# Tuning an antibody against a bacterial DNA polymerase beta subunit

The target is a bacterial protein listed as a DNA polymerase beta subunit, possibly just one domain of it. The binding site spans a helix with greasy and acidic side chains, along with neighboring strands and loops.

Target sequence: MGTYKEVAIEMTTLSTNTISTASPLDIQRIVEICRHYGVAMVGLFGSQARGTANAQSDIDLLVRFAAPTSLLKAIALEQELETALGRHVDLLTEAALNPYLRANIISDLRVLYEAI

Starting antibody variable domains: VH: EVQLQESGPSLVKPSQTLSLTCSVTGDSITSNFWSWIRKFPGNKLEYMGYISDGGSTYYHPSLKSRISITRDTSKNQYYLQLNSVTTEDTATYYCARGSLSYWGQGTSVTVSS VL: DIVLTQSPATLSVTPGDSVSLSCRASQSVVKLLHWYQQKSHESPRLLIKYAKRLHSGIPSRFSGSGSGTDFTLSINSVETEDFGMYFCQQSLQNPLTFGGGTKLEIK

Predicted complex (target, then binder):
């Protein structure tokens, strides 16, 4: 078990007889790759953010690019993330901060990086 | 689960505008890229263009003079308009999300007099 | 435009056979090459993305290989539900382009 307040996310093993063996996500690697693509914010959601992921779970990410971007750049980012993590990545994008999206669709969002 | 459904006329006359709707459920159209693709008789697929999460568009160069992709975020729908159609625009039209991992059912459109 | 050439155009097999479908790109697409299946009266279904990554929910008898210009989709022990069209697609540059398809049909 680890802390939930830093950039890193660890799988919890709070239950008796339950040991989470899912590898911790390499949060620093995710942030590094996203920053190279000009991402201003990347957040984790879905089973990884809730702590219910297993080794086969998708990695659900929401990104906001600092400037308007193309589909090609979004696909290339997703591919690089999948290669680096060895896991399936479902990448959502957000052109601007969207409180409705965060509140109603991705309520479990954990921000991993956000530029000032 | 995200789902996409195309709707619109199945028959359009030459020189008219083809107008199609993609209705999206399970995801917000402001959270990804949304594409139109068509499949011609003979199984040729053509990528037509997209509308982005922020509403900017990309169009295939061969269609740029006649195509428009728009959206209505309040209805969670995006649209295809193709002007001045000819019989060569006869195809099955699909909407798709992002890296083309989710597709609609497709809608068959015939351009004929 | 990047042209994707699929071969063969038609492949006739019996269930249980193992097959390989070829896609060649007119220039390198690195690993930004994806495979789709389309059965009669259905929409395309993503099988493989990024040359080798099996999409969620796709049976493990499907696999992808290659990089650059030469790519292969392999089906180990074809099942009756596998018959249909197979397309490759590149996402390296606009416009996104598809191959002409390979029809997998029962012998």
């Amino acid at each position: 078990m680890g802390t939930y307040k830093e950039v890193a996310i660890e799988m919890t093993t709070l239950s008796t007889n339950t040991i989470s063996t899912a590898s911790p996500l390499d949060i620093q690697r995710i942030v590094e790759i996203c920053r190279h693509y000009g991402v201003a914010m990347v957040g984790l959601f879905g089973s990884q953010a809730r702590g219910t992921a297993n080794a086969q779970s998708d990695i659900d990410l929401l990104v906001r690019f600092a400037a308007p971007t193309s589909l090609l750049k979004a696909i290339a980012l997703e591919q690089e993330l999948e290669t680096a993590l060895g896991r399936h990545v479902d990448l959502l994008t957000e052109a601007a901060l969207n409180p409705y999206l965060r509140a109603n669709i991705i309520s479990d969002l954990r921000v991993l990086y956000e530029a000032i | 689960e995200v789902q996409l459904q195309e709707s619109g006329p199945s028959l359009v006359k030459p020189s008219q505008t083809l107008s199609l709707t993609c209705s999206v459920t399970g995801d917000s159209i402001t959270s990804n890229f949304w594409s139109w693709i068509r499949k011609f008789p003979g199984n040729k697929l053509e990528y037509m263009g997209y509308i982005s999460d922020g509403g900017s568009t990309y169009y295939h160069p061969s269609l740029k003079s006649r195509i428009s992709i728009t959206r209505d975020t309040s209805k969670n729908q995006y649209y295809l308009q193709l002007n001045s159609v000819t019989t060569e625009d006869t195809a099955t039209y699909y909407c798709a999300r992002g890296s083309l991992s989710y597709w609609g059912q497709g809608t068959s459109v015939t351009v004929s007099s | 435009d990047i042209v994707l050439t699929q071969s063969p155009a038609t492949l006739s097999v019996t269930p249980g056979d193992s097959v390989s479908l070829s896609c060649r790109a007119s220039q390198s697409v690195v690993k930004l090459l994806h495979w789709y299946q389309q059965k009669s009266h259905e929409s395309p279904r993503l099988l493989i993305k990024y040359a080798k990554r099996l999409h969620s929910g796709i049976p493990s008898r499907f696999s992808g290989s290659g990089s650059g210009t030469d790519f292969t989709l392999s089906i180990n022990s074809v099942e009756t539900e596998d018959f249909g069209m197979y397309f490759c697609q590149q996402s390296l540059q606009n416009p996104l382009t598809f191959g002409g398809g390979t029809k997998l049909e029962i012998k």

Numbering is sequential along each chain, and antibody residues are marked heavy or light. CDRs are the antibody's binding loops. Every structure and binding effect here is computed, not measured.

## Light Tyr50His

What does a smaller ring do in CDR-L2? Predicted affinity holds steady. Tyrosine lies against target Ile75, Glu78, Gln79 and Glu82, hydrogen-bonding to Glu78 and the Ile75 backbone. Histidine keeps only Gln79, so the contacts don't explain the tie. The starting design remains the current lead.

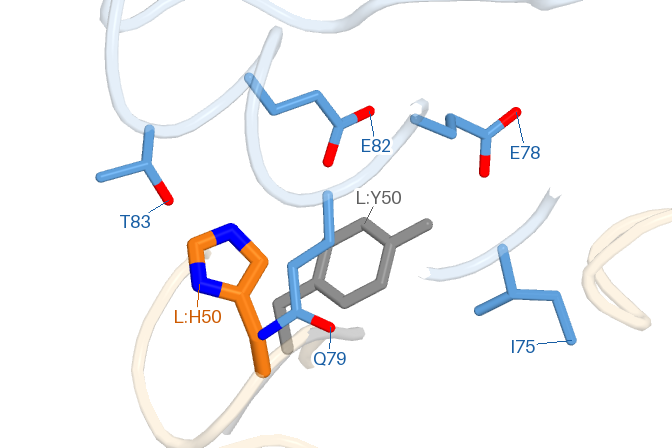
Light Tyr50His near target Ile75, Glu78, Gln79 and Glu82, with the old side chain gray, the new one orange and target residues blue. Each close-up shows one of several predicted models, with close polar atoms joined by dashes; the discussion ignores those that don't recur across predictions.

## Heavy Gly54Leu

How does leucine fare in place of this CDR-H2 glycine? Predicted affinity falls, and the mutation is dropped. Glycine grazes target Ala95, while the leucine design has no reliable placement. The loop may need glycine's flexibility or small size.

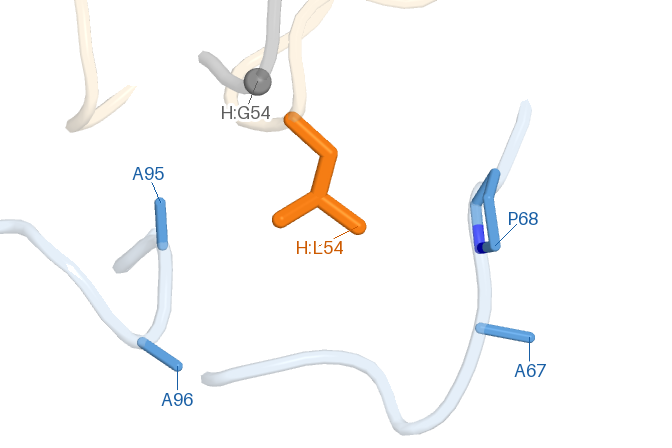
Heavy Gly54Leu near target Pro68, Ala95 and Ala96.

## Light Gln93Leu

What about trading polar for greasy in CDR-L3? Predicted affinity falls sharply, so glutamine stays. It only brushes target Leu72, too little to explain why the mutant's binding position becomes uncertain.

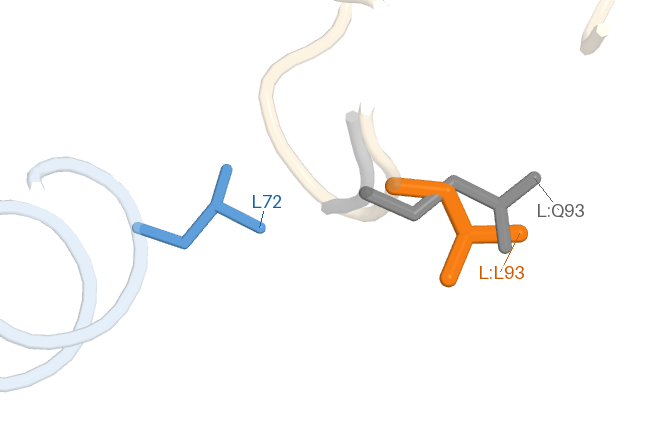
Light Gln93Leu laid onto the earlier design's pose, beside target Leu72.

## Heavy Phe33Ala

What happens when CDR-H1 gives up a ring? The result is a steep fall in predicted affinity. Phenylalanine rests against target Thr69, Ser70, Leu71 and Ala74, and the alanine design cannot be placed reliably. A methyl group probably leaves that surface uncovered. Phenylalanine stays.

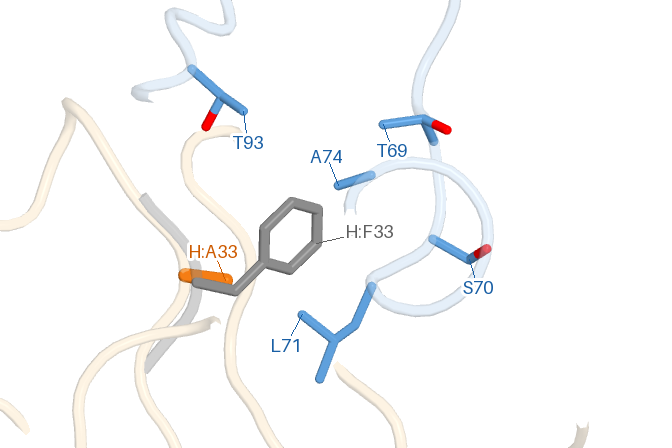
Heavy Phe33Ala near target Thr69, Ser70, Leu71 and Ala74.

## Light Asn94Thr

How does threonine compare with asparagine in CDR-L3? It lowers predicted affinity and is set aside. Both touch target Leu72, so the contacts offer no explanation, though branching next to the backbone might suit this loop poorly.

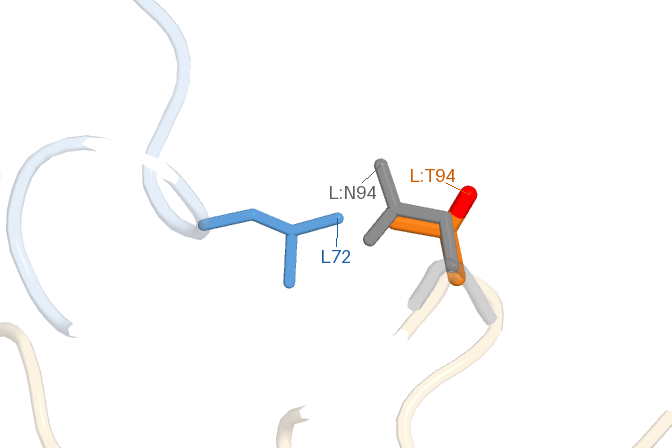
Light Asn94Thr beside target Leu72.

## Heavy Ser31Arg

What does a long, positive side chain do in CDR-H1? Predicted affinity rises, making this design the current lead. Serine offers a backbone hydrogen bond to target Thr93. Arginine forms a salt bridge with target Glu94, hydrogen-bonds to the Asn104 backbone and leans on Asn104 and Ile106. Heavy Asn32 also gains a hydrogen bond to target Thr93. Charge and reach together probably account for the gain.

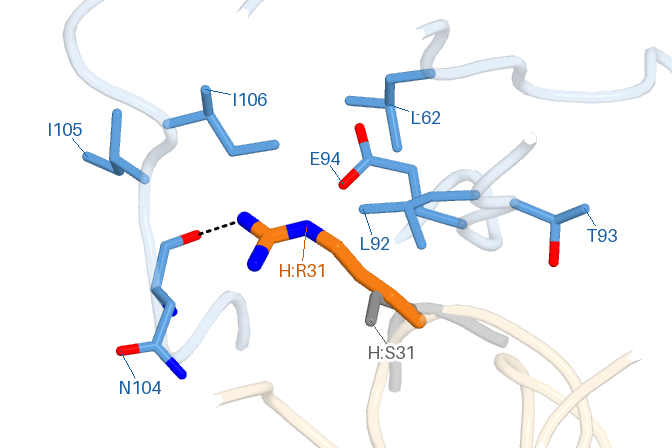
Heavy Ser31Arg near target Thr93, Glu94, Asn104 and Ile106.

## Heavy Phe33Trp and light Asn94Ile

How do bulkier residues in CDR-H1 and CDR-L3 fare together? Predicted affinity plunges, and neither is kept. The original residues meet the target's Thr69 to Ala74 stretch, but the mutant has no dependable pose. Tryptophan may be too large, or isoleucine may share threonine's awkward branching; this design cannot separate them.

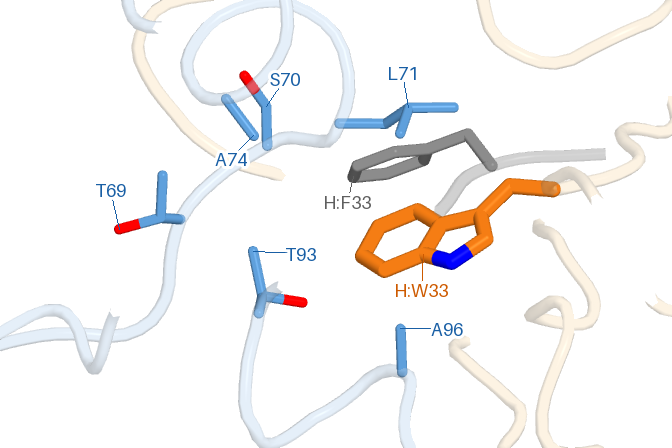
Heavy Phe33Trp near target Thr69, Ser70, Leu71 and Ala74.

## Light Gln93Leu, with heavy Arg31 in place

What does this CDR-L3 mutation do on the current lead? Predicted affinity falls, though less steeply than before. Leucine skims target Leu72 just as glutamine does, adding no real packing. The cause of the loss is unclear, and glutamine stays.

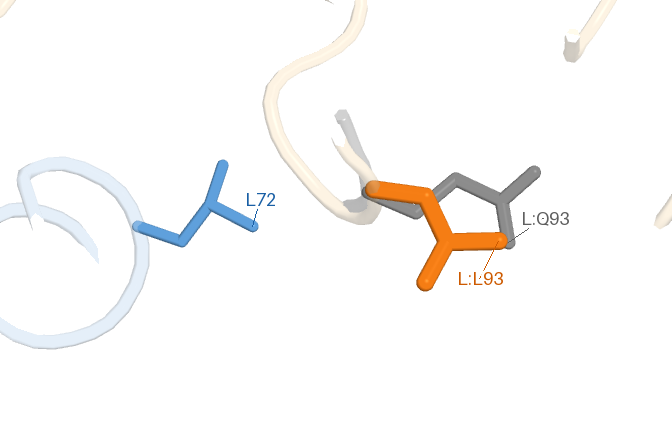
Light Gln93Leu beside target Leu72.

## Heavy Phe33Tyr

What if the CDR-H1 ring gains a hydroxyl? Predicted affinity barely moves. Tyrosine still covers target Ser70, Leu71 and Ala74, reaches Thr93 and hydrogen-bonds to the Thr69 backbone. The shared ring seems to be what matters, and the current lead keeps phenylalanine.

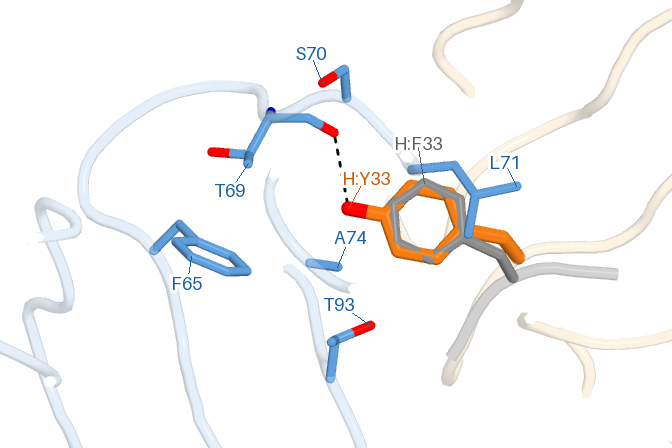
Heavy Phe33Tyr near target Thr69, Leu71, Ala74 and Thr93.

## Light Arg53His and light Ser56Tyr

What do two new rings do in CDR-L2? Predicted affinity declines, and both are discarded. Arginine's salt bridge and backbone hydrogen bond with target Glu82 give way to a histidine contact with Thr83. Light residue 56 stays peripheral, moving from near target Asp58 and His88 to near Gln56. Light Tyr50 loses its packing against target Ile75, while heavy Ser99 gains a hydrogen bond to target Glu78. The lost charge pair is a plausible cause, but is not isolated.

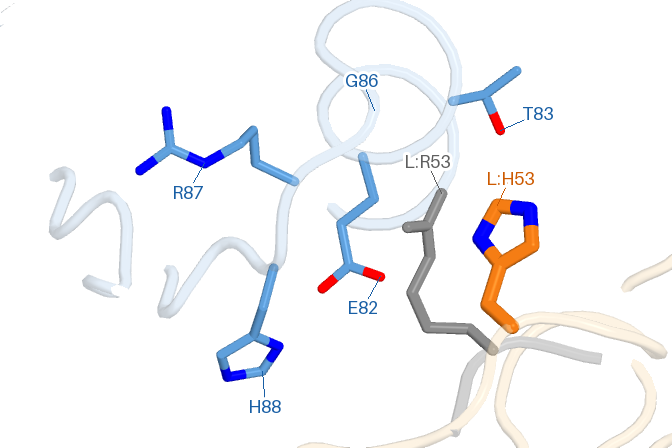
Light Arg53His near target Glu82, Thr83 and His88.

## Heavy Tyr50Ser and light Tyr50Ser

What follows when CDR-H2 and CDR-L2 each swap a tyrosine for serine? A large fall in predicted affinity, so both tyrosines stay. The heavy one covers target Leu71 and hydrogen-bonds to its backbone, while the light one spans target Ile75 to Glu82. The mutant's placement is uncertain. Serine probably cannot cover these surfaces, though either mutation could be responsible.

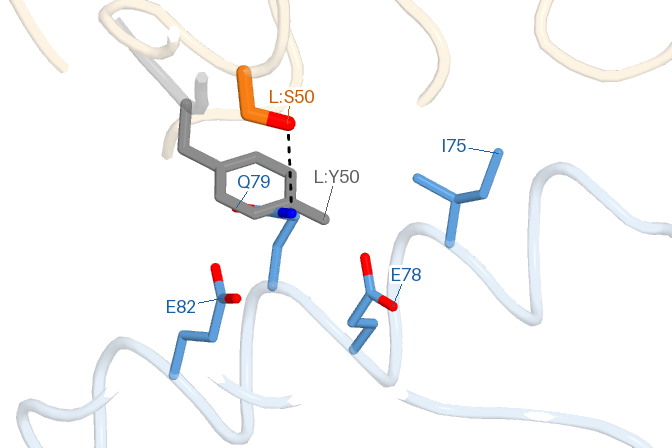
Light Tyr50Ser near target Ile75, Glu78, Gln79 and Glu82.

## Heavy Arg97Ser and light Asn94Ser

And serines in CDR-H3 and CDR-L3? Predicted affinity drops heavily, leaving the current lead in place. The arginine pairs with target Asp90 in the starting design, and the asparagine meets target Leu72. With no trustworthy pose for the mutant, lost charge and lost packing both remain suspects.

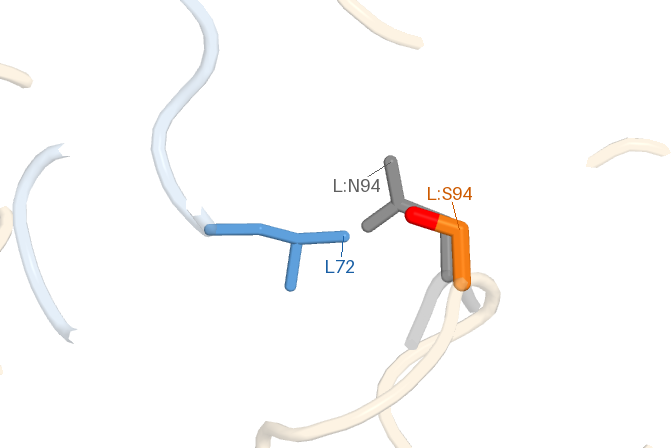
Light Asn94Ser laid onto the earlier design's pose, beside target Leu72.

## Light Arg53Tyr and light Ser91Gly

How does a ring in CDR-L2 combine with glycine in CDR-L3? Predicted affinity falls a long way, and neither goes forward. Arginine pairs with target Glu82 and serine sits against target Ile75, but the mutant cannot be positioned with confidence. Tyrosine removes the charge and glycine may loosen its loop; either could matter.

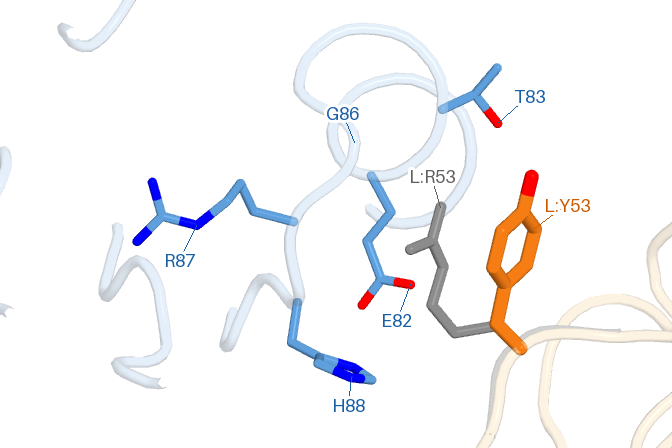
Light Arg53Tyr laid onto the earlier design's pose, near target Glu82 and His88.

## Light Leu92Arg

What does a positive charge do in CDR-L3? Up goes predicted affinity, and this design becomes the current lead. Both leucine and arginine make only glancing contact with target Leu72, so no new interaction explains it. Arginine may suit an exposed position, or feel the target's acidic residues from a distance.

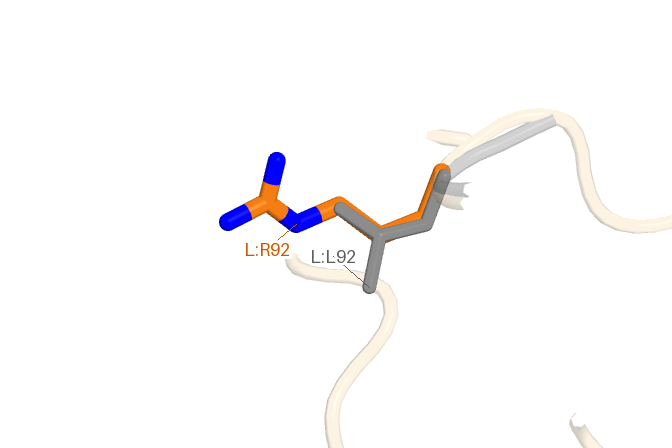
Light Leu92Arg, with no target residue close enough to draw.

## Heavy Asn32Asp and heavy Asp53Ala

What if CDR-H1 gains an acid and CDR-H2 loses one? Predicted affinity is about the same, so neither is adopted. Asp32 preserves asparagine's contacts with target Leu92 and Thr93. Ala53 touches only target Glu94, giving up hydrogen bonds to Thr93 and the backbone of Glu94 and Ala95. Heavy Arg31 and Arg97 lose their salt bridges, and Arg31 leaves target Ile106. The contacts don't explain why so much loss costs so little.

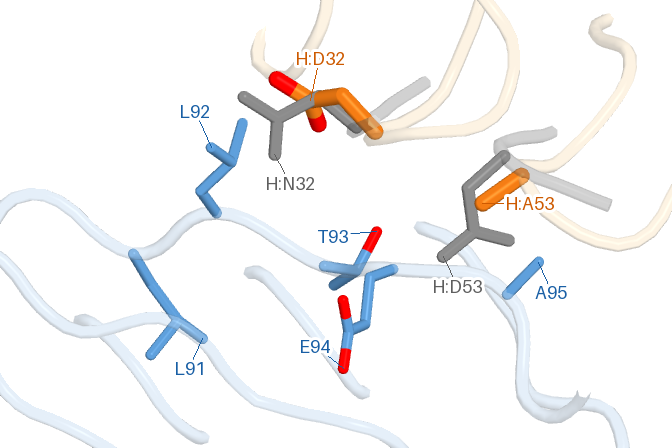
Heavy Asp53Ala and Asn32Asp near target Leu92, Thr93, Glu94 and Ala95.

## Heavy Arg31Lys and light Arg53Lys

How does lysine compare with arginine in CDR-H1 and CDR-L2? Predicted affinity falls, and the arginines stay. Heavy Lys31 keeps the salt bridge to target Glu94 but trades Asn104 and Ile106 for Leu92 and Thr93. Light Lys53 loses the bridge to target Glu82. Heavy Asn32 and Asp53 also shed contacts, although heavy Ser99 gains a hydrogen bond to target Glu78. Arginine's reach and broad tip may matter at either position.

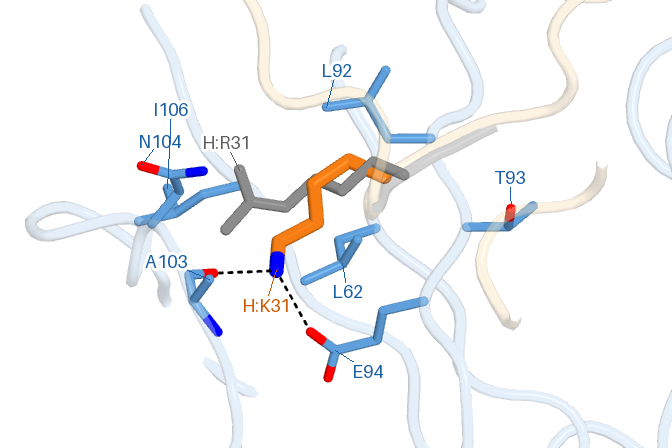
Heavy Arg31Lys near target Leu92, Glu94, Asn104 and Ile106.

## Heavy Gly98Asn and light Asn94Leu

What comes of asparagine in CDR-H3 with leucine in CDR-L3? Predicted affinity rises, and both enter the current lead. Heavy Asn98 brushes target Leu71, as glycine does, and now Leu91 too. Light Leu94 keeps the contact with target Leu72, plausibly a better greasy match without the early branch of threonine or isoleucine. Neither mutation can be credited alone.

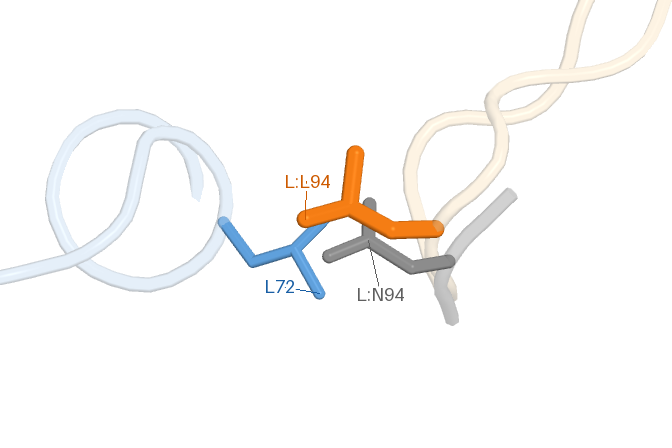
Light Asn94Leu beside target Leu72.

## Heavy Ser28Tyr and light Leu32Phe

What do aromatics do in CDR-H1 and CDR-L1? They leave predicted affinity essentially unchanged and are not kept. Light Phe32 extends leucine's contact with target Gln79 to Ile75 and Ala76. Heavy Tyr28 loses serine's hydrogen bond to target Asn104, and heavy Asp53 stops packing against target Thr93. Gains and losses may cancel.

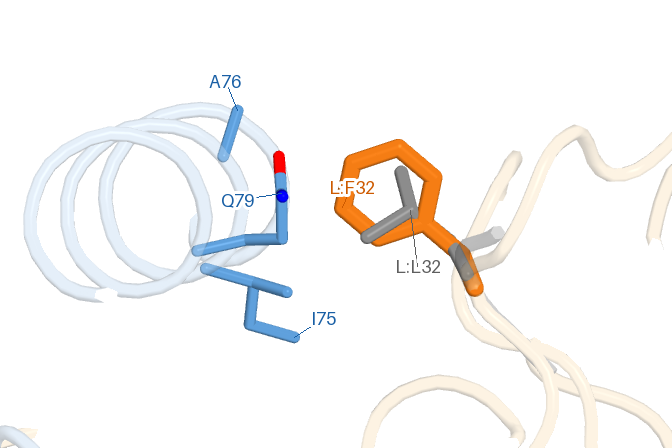
Light Leu32Phe near target Ile75, Ala76 and Gln79.

## What this target wants

The best design carries heavy Ser31Arg and Gly98Asn with light Leu92Arg and Asn94Leu. Its predicted affinity is far above the start's, and its interface is confidently modelled.

Final sequences: VH: EVQLQESGPSLVKPSQTLSLTCSVTGDSITRNFWSWIRKFPGNKLEYMGYISDGGSTYYHPSLKSRISITRDTSKNQYYLQLNSVTTEDTATYYCARNSLSYWGQGTSVTVSS VL: DIVLTQSPATLSVTPGDSVSLSCRASQSVVKLLHWYQQKSHESPRLLIKYAKRLHSGIPSRFSGSGSGTDFTLSINSVETEDFGMYFCQQSRQLPLTFGGGTKLEIK

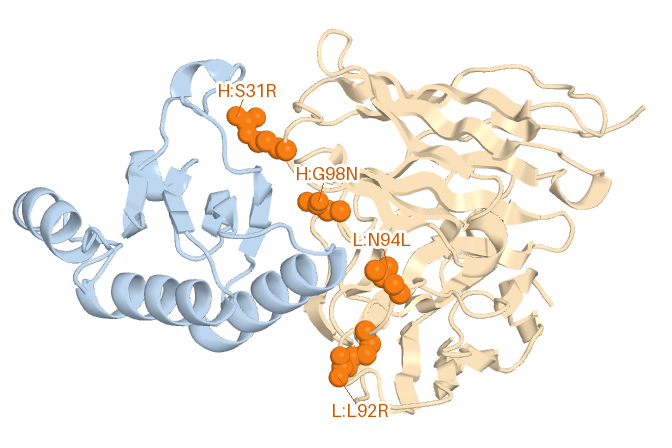
The final complex, with the target pale blue, the binder pale orange and side chains that differ from the start as orange spheres.

The predictions favor covering the target's greasy patch around Leu71, Leu72 and Ile75. That means phenylalanine or tyrosine at heavy 33 and, more tentatively, tyrosine at heavy 50, a ring at light 50, and leucine at light 94 alongside heavy Asn98.

For the target's acids, they favor arginine at heavy 31, reaching Glu94 and the Asn104 loop, and probably at light 53, facing Glu82. Light Lys49 pairs with target Glu78 but is never varied. Arginine is also favored at light 92, despite minimal contact.

They disfavor alanine at heavy 33, threonine at light 94, leucine at heavy 54 or light 93, and replacing both interface arginines at heavy 31 and light 53 with lysine. Extra hydrogen bonds or wider packing do not by themselves guarantee higher predicted affinity.